# Reshaping a minibinder against the dioxygenase BphC

A proline on a target loop, its ring resting against the binder's third helix, was the landmark of this site. The target was the manganese-dependent 2,3-dihydroxybiphenyl 1,2-dioxygenase (BphC) of Geobacillus genomosp. 3, and its partner was a 105-residue minibinder. Every structure and binding effect here was computed, not measured.

Target sequence: MTAEIAKFGHIALITPNLEKSVWFFRDIVGLEEVDRQGDTIFLRAWGDWEHHTLSLTPGNRARVDHIAWRTKRPEDVETFAEQLKAKGTEVQWIEPGEEKGQGKAIRFRLPNGYPFEIYYDVEKPKAPEGKKSRLKNNVYRPSYGIAPRRIDHVNVWTTNPSEIHQWLKDNMGFKMREYIRLNNGFVAGGWMSVTPLVHDIGVMVDPKGQPNRLHHFAYYLDNVTDILRAADILREHDITIEMGGPGRHGISQAFFLYVKDPGSGHRLELFSGGYLIFDPDWEPIEWQEHELQEGLIWYGPEMKPGGPMDDTTEC

Starting binder: SPEVRQMLQRIEQLLQRAREMIERGDLDEAIEELLQALREILRALREALKRNPRNPMVRSMLYRLLWMIALARMLIKRGDYDEAIEYLMELLREILQALEEALES

Predicted starting complex, target first:
């Protein structure tokens, strides 16, 4: 049996201002605080059948501790470890419970330094006392905050995206869904998935030439109008909406809104729409250089230095 | 290297002319001067790769430059000339500094 990735499970972030980051993600975004372990706080989108989709740990500066992928089968964690070691990747085992709510996992770095984790066993959400739903799912949408349904994808920057696209394809089974090819043949970015989502991960060229930066991670909102409600909430709390407002990508066809966590500077994308791919014979969509406007920003926001096009956090 | 130093001098001249054009409001002409400076850098990077095809710093700078030029052209197509100029000026300043630091090592 070939080992398989099932989904993007969670992201573990380091923040220089834990109190502010918790306020942003828990109280403004509306993620449920589910656990604590030492100084680390664990949060979950209400619709995810996971222990957590985000963890926040204090540190000297904004960093990424790991980007975590759940396997399809429990034995796949060991199979990935063996296959990665056989190809020369240094693999660190994480013992059950070392990360709260999670069984054994492996951590490793991609060739460019992205910190990945692969796991399977994870505690599932429990209904609050007295709040068990007759819908029999332990999920419950909070009545406060933006309240996104689920974590959706991650977008990362590197010096040569094609090398990482190929690595993800060869080692984790990701498939290319959409990509940008410039006139000289250079592939500037690619959006890949293992799920029916249009992307679980996007990998693009870094405009500052750095090897491993986190551009954003995304939470999904059920309705496009929830993007507008999110903007109202952010504005009420004087949180800057990057690029001056929401917009739409041609790539994915999704509506989006970018906002930085004021505690860390990590960028969150609030994401709605986007097409799904169920067909096994899907052919990747190529965007050419003259189509960049349509691909990146179908309509919407401003493009200024110091924003989503050139400024982000390190992994 | 004398070739790198000569290239840096030409690029500085192009930047100075672009600044003068910006002050006069000749934004289209300023953009052309900035793009010409970037094309000269691209040419030099391609020549450097012919001599050493695996130089990771040169490859990274080439890919970065190709992408940023494409983004600047997208901004121009949108009519966002002030933003395009700002991106191009910042890009060129950063590249010149990186090349000067490489010369000193």
């Amino acid at each position: 049996m070939t080992a398989e990735i099932a989904k993007f499970g969670h992201i573990a972030l380091i923040t220089p201002n834990l109190e502010k980051s918790v306020w942003f993600f828990r109280d403004i975004v509306g993620l449920e605080e589910v656990d604590r372990q030492g100084d680390t706080i664990f949060l979950r989108a209400w619709g995810d059948w996971e222990h957590h989709t985000l963890s926040l740990t204090p540190g000297n500066r904004a960093r990424v501790d790991h980007i975590a992928w759940r396997t399809k089968r429990p034995e796949d964690v060991e199979t990935f470890a063996e296959q990665l070691k056989a190809k020369g990747t240094e693999v660190q085992w994480i013992e059950p419970g070392e990360e709260k709510g999670q069984g054994k996992a492996i951590r490793f770095r991609l060739p460019n330094g992205y910190p990945f984790e692969i796991y399977y066993d994870v505690e599932k959400p429990k209904a609050p006392e007295g709040k068990k739903s007759r819908l029999k799912n332990n999920v419950y949408r909070p009545s406060y905050g933006i309240a996104p349904r689920r974590i959706d994808h991650v977008n990362v920057w590197t010096t040569n995206p094609s090398e990482i696209h190929q690595w993800l394809k060869d080692n984790m089974g990701f498939k290319m869904r959409e990509y940008i090819r410039l006139n000289n043949g250079f592939v500037a970015g690619g959006w890949m998935s293992v799920t029916p989502l249009v992307h679980d991960i996007g990998v693009m060229v870094d405009p500052k030439g750095q090897p491993n930066r986190l551009h954003h991670f995304a939470y999904y909102l059920d309705n496009v109008t929830d993007i507008l409600r999110a903007a109202d909430i952010l504005r009420e709390h004087d949180i800057t909406i990057e690029m001056g407002g929401p917009g739409r990508h041609g790539i994915s066809q999704a509506f989006f809104l970018y906002v930085k966590d004021p505690g860390s500077g990590h960028r969150l994308e609030l994401f709605s729409g986007g097409y799904l791919i169920f067909d096994p014979d899907w052919e990747p969509i190529e965007w050419q250089e003259h189509e960049l406007q349509e691909g990146l920003i179908w309509y919407g926001p401003e493009m200024k230095p110091g924003g989503p096009m050139d400024d982000t956090t390190e992994c | 290297s004398p070739e790198v130093r000569q290239m840096l001098q030409r690029i500085e001249q192009l930047l100075q002319r672009a600044r003068e054009m910006i002050e006069r409001g000749d934004l289209d002409e300023a953009i052309e001067e900035l793009l010409q400076a970037l094309r000269e850098i691209l040419r030099a990077l391609r020549e450097a790769l012919k001599r050493n095809p695996r130089n990771p710093m040169v490859r990274s700078m080439l890919y970065r430059l190709l992408w940023m030029i494409a983004l600047a052209r997208m901004l121009i197509k949108r009519g966002d000339y002030d933003e395009a100029i700002e991106y191009l000026m910042e890009l060129l300043r950063e590249i010149l500094q990186a090349l000067e630091e490489a010369l000193e090592s």

That proline was the target's Pro207, flanked by the binder's Arg64 and Met68. From the same helix, Trp67 reached into a hydrophobic patch that included target Leu182, Ala188, Met204, Val205 and Leu292, while Arg73 formed a salt bridge with target Glu289. In each round, a script made changes to the best design so far, which we will call the baseline.

## Round 1: R64W and E86F

When R64W and E86F were introduced, the predicted verdict for binding was severe impairment. The binder's Trp64 kept the arginine's backbone hydrogen bond to target Pro207 and its packing against Pro207 and Lys208. Binder Phe86 gained contact with target Pro305, while binder Trp67 lost target Ile180.

Those shifts hardly explained so large a drop. Perhaps bulky aromatics were poor substitutes for charged side chains here, but neither was tested alone. Both were discarded.

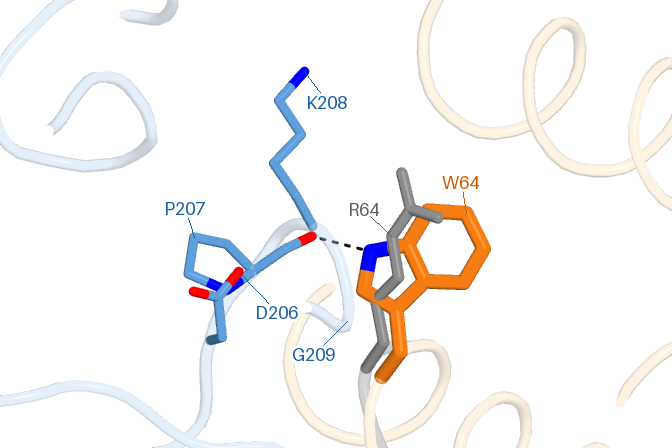
R64W, with the old side chain in gray, the new one in orange, and target Asp206, Pro207, Lys208 and Gly209 in blue. These views use one predicted model apiece and draw its polar contacts as dashes; the text counts only contacts that most of the models share.

## Round 2: M57R, M68A and E86R

In the variant with M57R, M68A and E86R, predicted recognition of the target was probably poorer. Shortening binder Met68 to alanine removed its contact with target Pro207, and neither new arginine found a steady partner. Elsewhere, the binder picked up packing against target Gly209, Leu296 and Met309. This mixture of gains and losses pointed to no clear cause, and the baseline stayed.

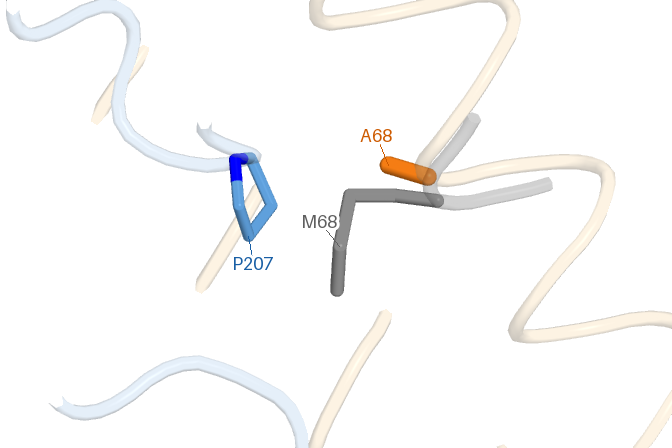
M68A beside target Pro207.

## Round 3: Q36R and N55D

Computed affinity after Q36R and N55D stood about level with that of the baseline. Binder position 36 lay in the second helix and position 55 in a loop, and neither engaged the target before or after. The new charges apparently had little to act on, and they were not kept.

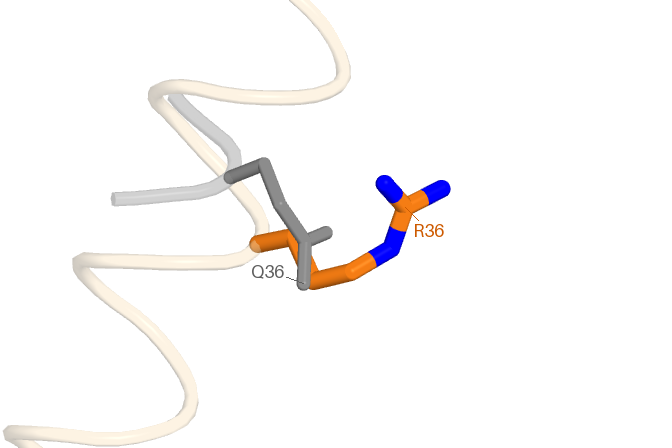
Q36R, with no target residue near enough to draw.

## Round 4: Q36R, R43Q, P56A and M57R

With Q36R, R43Q, P56A and M57R introduced, the predicted verdict was improvement. None of these binder positions held a steady target contact in either design, so the interface offered no direct explanation.

Alanine in place of proline may have altered how the third helix began, or the redistributed charges may have suited the fold. No single change could claim the credit, and all four entered the baseline.

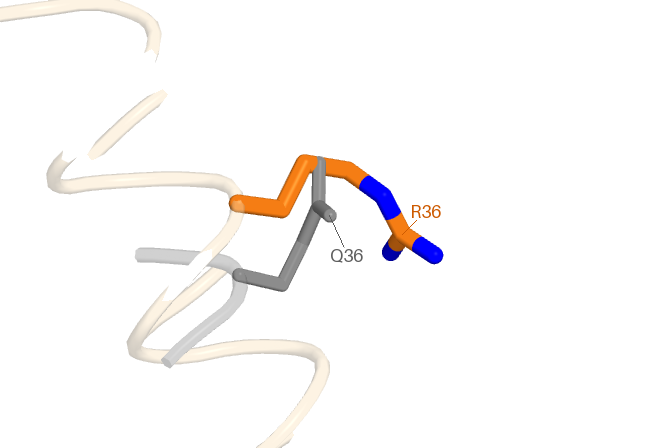
Q36R in close-up, with no target residue within drawing distance.

## Round 5: R46Q, N55D and Y87F

In the variant carrying R46Q, N55D and Y87F, modelled recognition was essentially intact. Binder position 46 only grazed target Asn184, whether arginine or glutamine, and Asp55 had no partner. In the binder's fourth helix, Phe87 kept the tyrosine's contact with target Pro305 and added Gly306. The ring thus seemed able to pack without its hydroxyl, but the set brought no advantage and was left behind.

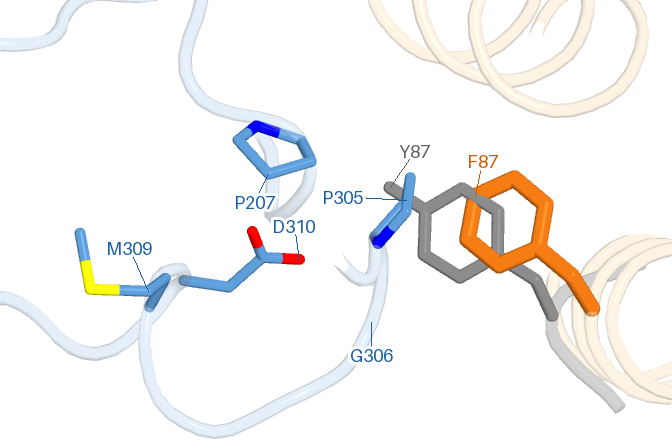
Y87F among target Pro207, Pro305, Gly306, Met309 and Asp310.

## Round 6: V4I and E86R

Predicted affinity after V4I and E86R remained roughly that of the baseline. Neither binder position 4, in the first helix, nor 86, in the fourth, touched the target steadily before or after. Binder Tyr87 gained a contact with target Asp310, to no evident benefit, and the baseline was unchanged.

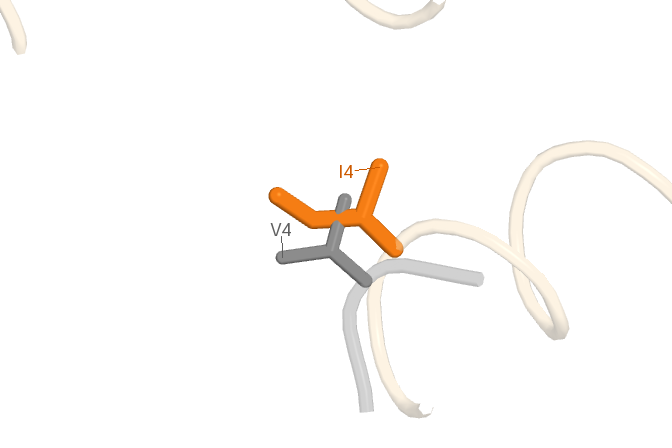
V4I, with no target residue close enough to appear.

## Round 7: E86R and Y87F

When E86R and Y87F came together, the computed verdict was impairment. Binder Arg86 merely brushed target Pro305, while Phe87 stayed against that proline and also met target Asp310. Nearby, the binder's Leu75 shifted from target Pro305 to Met303. Its Arg78 gained target Gln293 but gave up packing against Glu302 and a hydrogen bond to the Met303 backbone.

Each change had already appeared in a neutral set, so this rearrangement along the target loop may have been the cost. The pair was dropped.

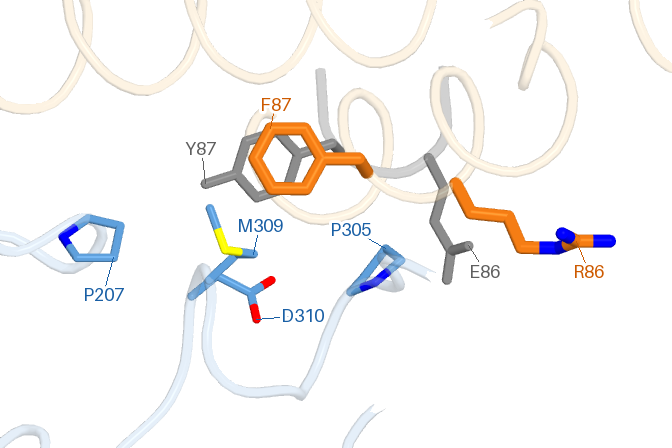
Y87F and E86R near target Pro207, Pro305, Met309 and Asp310.

## Round 8: V4I, M61L and L75F

In the variant with V4I, M61L and L75F, predicted recognition was about the same. Binder Leu75 had rested on target Pro305, and the larger phenylalanine extended to Lys304 and Met309 as well. The other changed positions stayed out of contact. Touching more of the target did not by itself yield a better prediction, and none of these changes went forward.

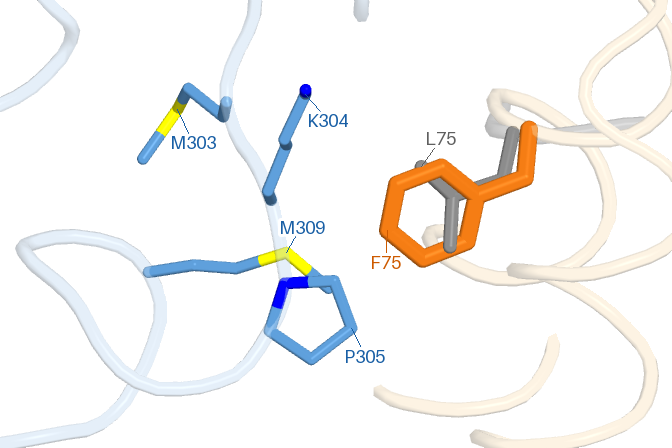
L75F beside target Met303, Lys304, Pro305 and Met309.

## Round 9: R54E, N55D and E86R

Modelled affinity after R54E, N55D and E86R stood about even with the baseline's. The first two made a binder loop more acidic, but none of the three positions had a steady target partner before or after. Binder Leu75 gained target Met309 and binder Glu83 gained target Pro305, without apparent effect. The baseline held.

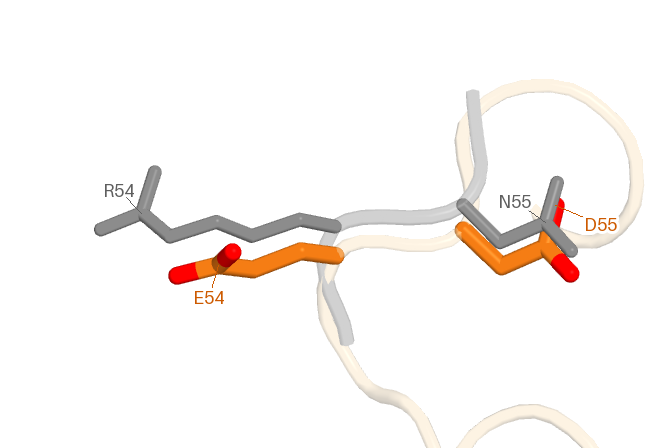
R54E and N55D, with no target residue near enough to show.

## Round 10: K50E, N55D, K77R and Y87F

Once K50E, N55D, K77R and Y87F were introduced, the predicted verdict was slight improvement. Binder Lys77 had hydrogen-bonded to the backbone of target His290. Arginine bonded instead to the backbone of target Glu289 and lay against His290, as its broad, flat guanidinium group is suited to do.

Binder Phe87 remained on target Pro305, and positions 50 and 55 made no steady contact. The arginine was a plausible contributor, though never isolated. All four changes joined the baseline.

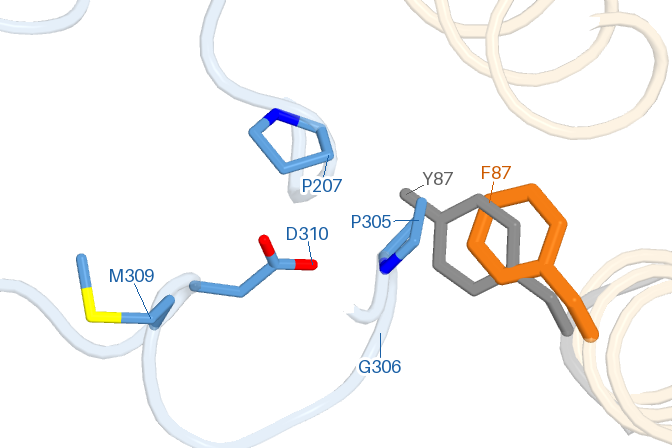
Y87F with target Pro207, Pro305, Gly306, Met309 and Asp310.

## Round 11: Y63L, L66T, A70W and E83D

In the variant bearing Y63L, L66T, A70W and E83D, predicted recognition was far poorer. In the baseline, binder Tyr63 had covered target Asn160 and Phe186, Leu66 had met target Asn184 and Phe186, and Ala70 had fitted against target Leu182 and Glu289. Binder Glu83 had only skimmed target Lys304.

The variant could not be placed reliably, so its contacts were unknown. Tryptophan may have overfilled the alanine's space, or the smaller residues at 63 and 66 may have loosened the packing. The set was rejected.

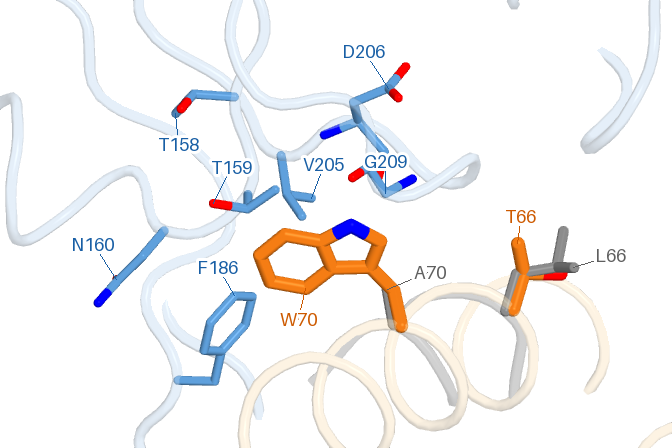
A70W and L66T, with the old binder laid onto the new pose, near target Thr159, Asn160, Phe186 and Val205.

## Round 12: M21R, R54E, A56E, M68A and E86R

Computed affinity after M21R, R54E, A56E, M68A and E86R stood above that of the baseline. Binder Arg86 now donated a hydrogen bond to the backbone of target Pro305, something a glutamate side chain could not do. Binder Ala68 again gave up target Pro207, Trp67 lost target Ile180, and positions 21, 54 and 56 remained without partners.

The new bond may have helped, but E86R had appeared in earlier sets without forming it or bringing a gain, so any benefit seemed to depend on context. All five changes were carried forward.

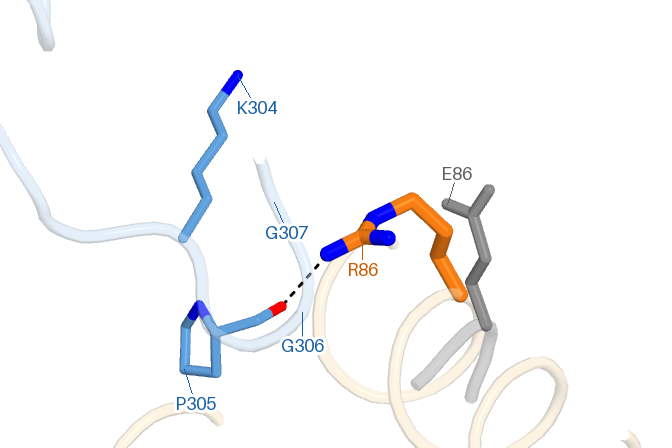
E86R beside target Lys304, Pro305, Gly306 and Gly307.

## Round 13: R46H, L66V and M74T

When R46H, L66V and M74T were introduced, the predicted verdict was heavy impairment. Binder Leu66 had lain against target Asn184 and Phe186, and Met74 against target Leu292 and Gln293, while Arg46 had scarcely reached target Asn184.

No trustworthy arrangement of the new complex emerged. Valine and threonine are shorter, beta-branched and less comfortable in helices, so both reach and helix stability may have suffered. The baseline was retained.

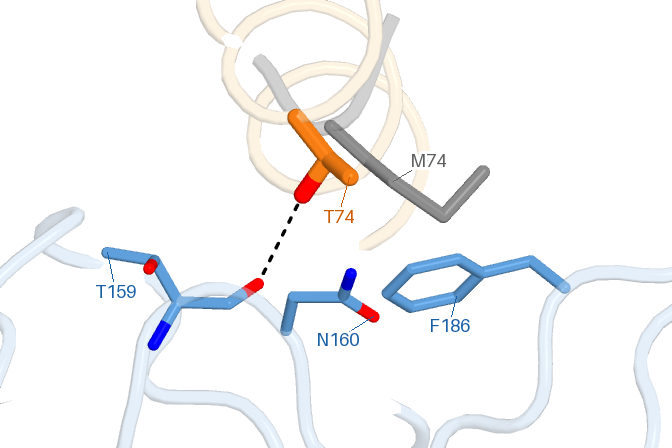
M74T, with the old binder overlaid on the new pose and target Thr159, Asn160 and Phe186 drawn.

## Round 14: Y63L and D80R

In the variant with Y63L and D80R, modelled recognition was poorer. Binder Leu63 still touched target Asn160 and Phe186, though without an aromatic ring. In a binder loop, Arg80 replaced the aspartate's like-charge encounter with target Glu302 by a salt bridge and bonded to the target's Met303 backbone, but it also approached the positive target Lys304.

Meanwhile, binder Leu66 lost target Phe186, and binder Arg78 lost its hydrogen bond to target Gln293 and its packing against Glu302. Either the missing ring or competition between the arginines could have outweighed the gains. Neither change was kept.

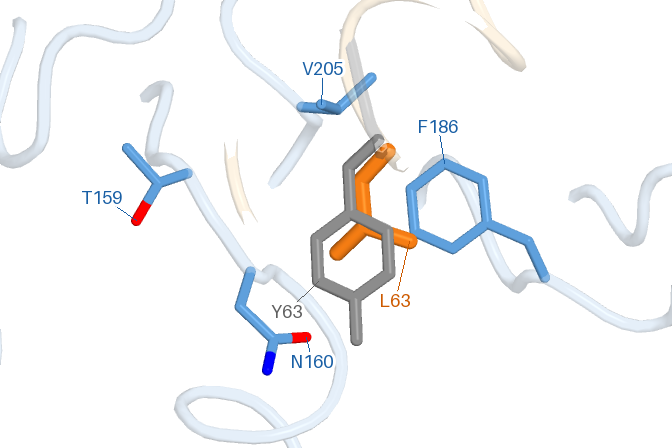
Y63L among target Thr159, Asn160, Phe186 and Val205.

## What this target wanted

The best design came from round 12 and combined the changes of rounds 4, 10 and 12. It was predicted to bind far better than the starting design, with a confidently modelled interface.

Final binder: SPEVRQMLQRIEQLLQRARERIERGDLDEAIEELLRALREILQALREALERNPEDERVRSMLYRLLWAIALARMLIRRGDYDEAIRFLMELLREILQALEEALES

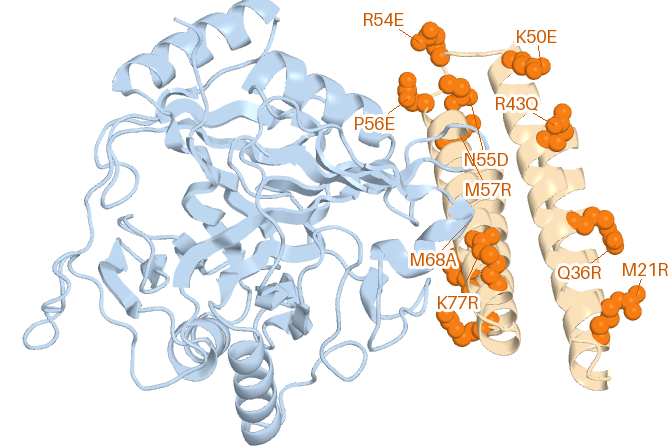
The whole final complex, with the target in pale blue, the binder in pale orange and side chains that differ from the start as orange spheres.

The predictions favored an interface carried by the binder's third helix. At its center, Trp67 filled the target's hydrophobic patch and touched Pro207. Around it, the best designs kept an aromatic at 63 and leucine at 66 against target Phe186, a small residue at 70, and a long, flexible methionine at 74 against target Leu292.

Toward the edges, they favored hydrogen-bond donors. Binder Ser60, Arg64 and Arg86 reached the target backbone at Gly209, Pro207 and Pro305, respectively. Binder Arg73 and Arg78 paired with target Glu289 and Glu302, and Arg77 rested on target His290. The binder's Leu71, Leu75 and Phe87 supplied a nonpolar surface for target Pro305.

The predictions disfavored sets that shortened the binder's central side chains, put bulk at 70, or placed aromatics at 64 and 86, although these changes were only ever tested in groups. Extra contacts at the rim were no guarantee of a predicted gain, and every improvement left the central residues in place.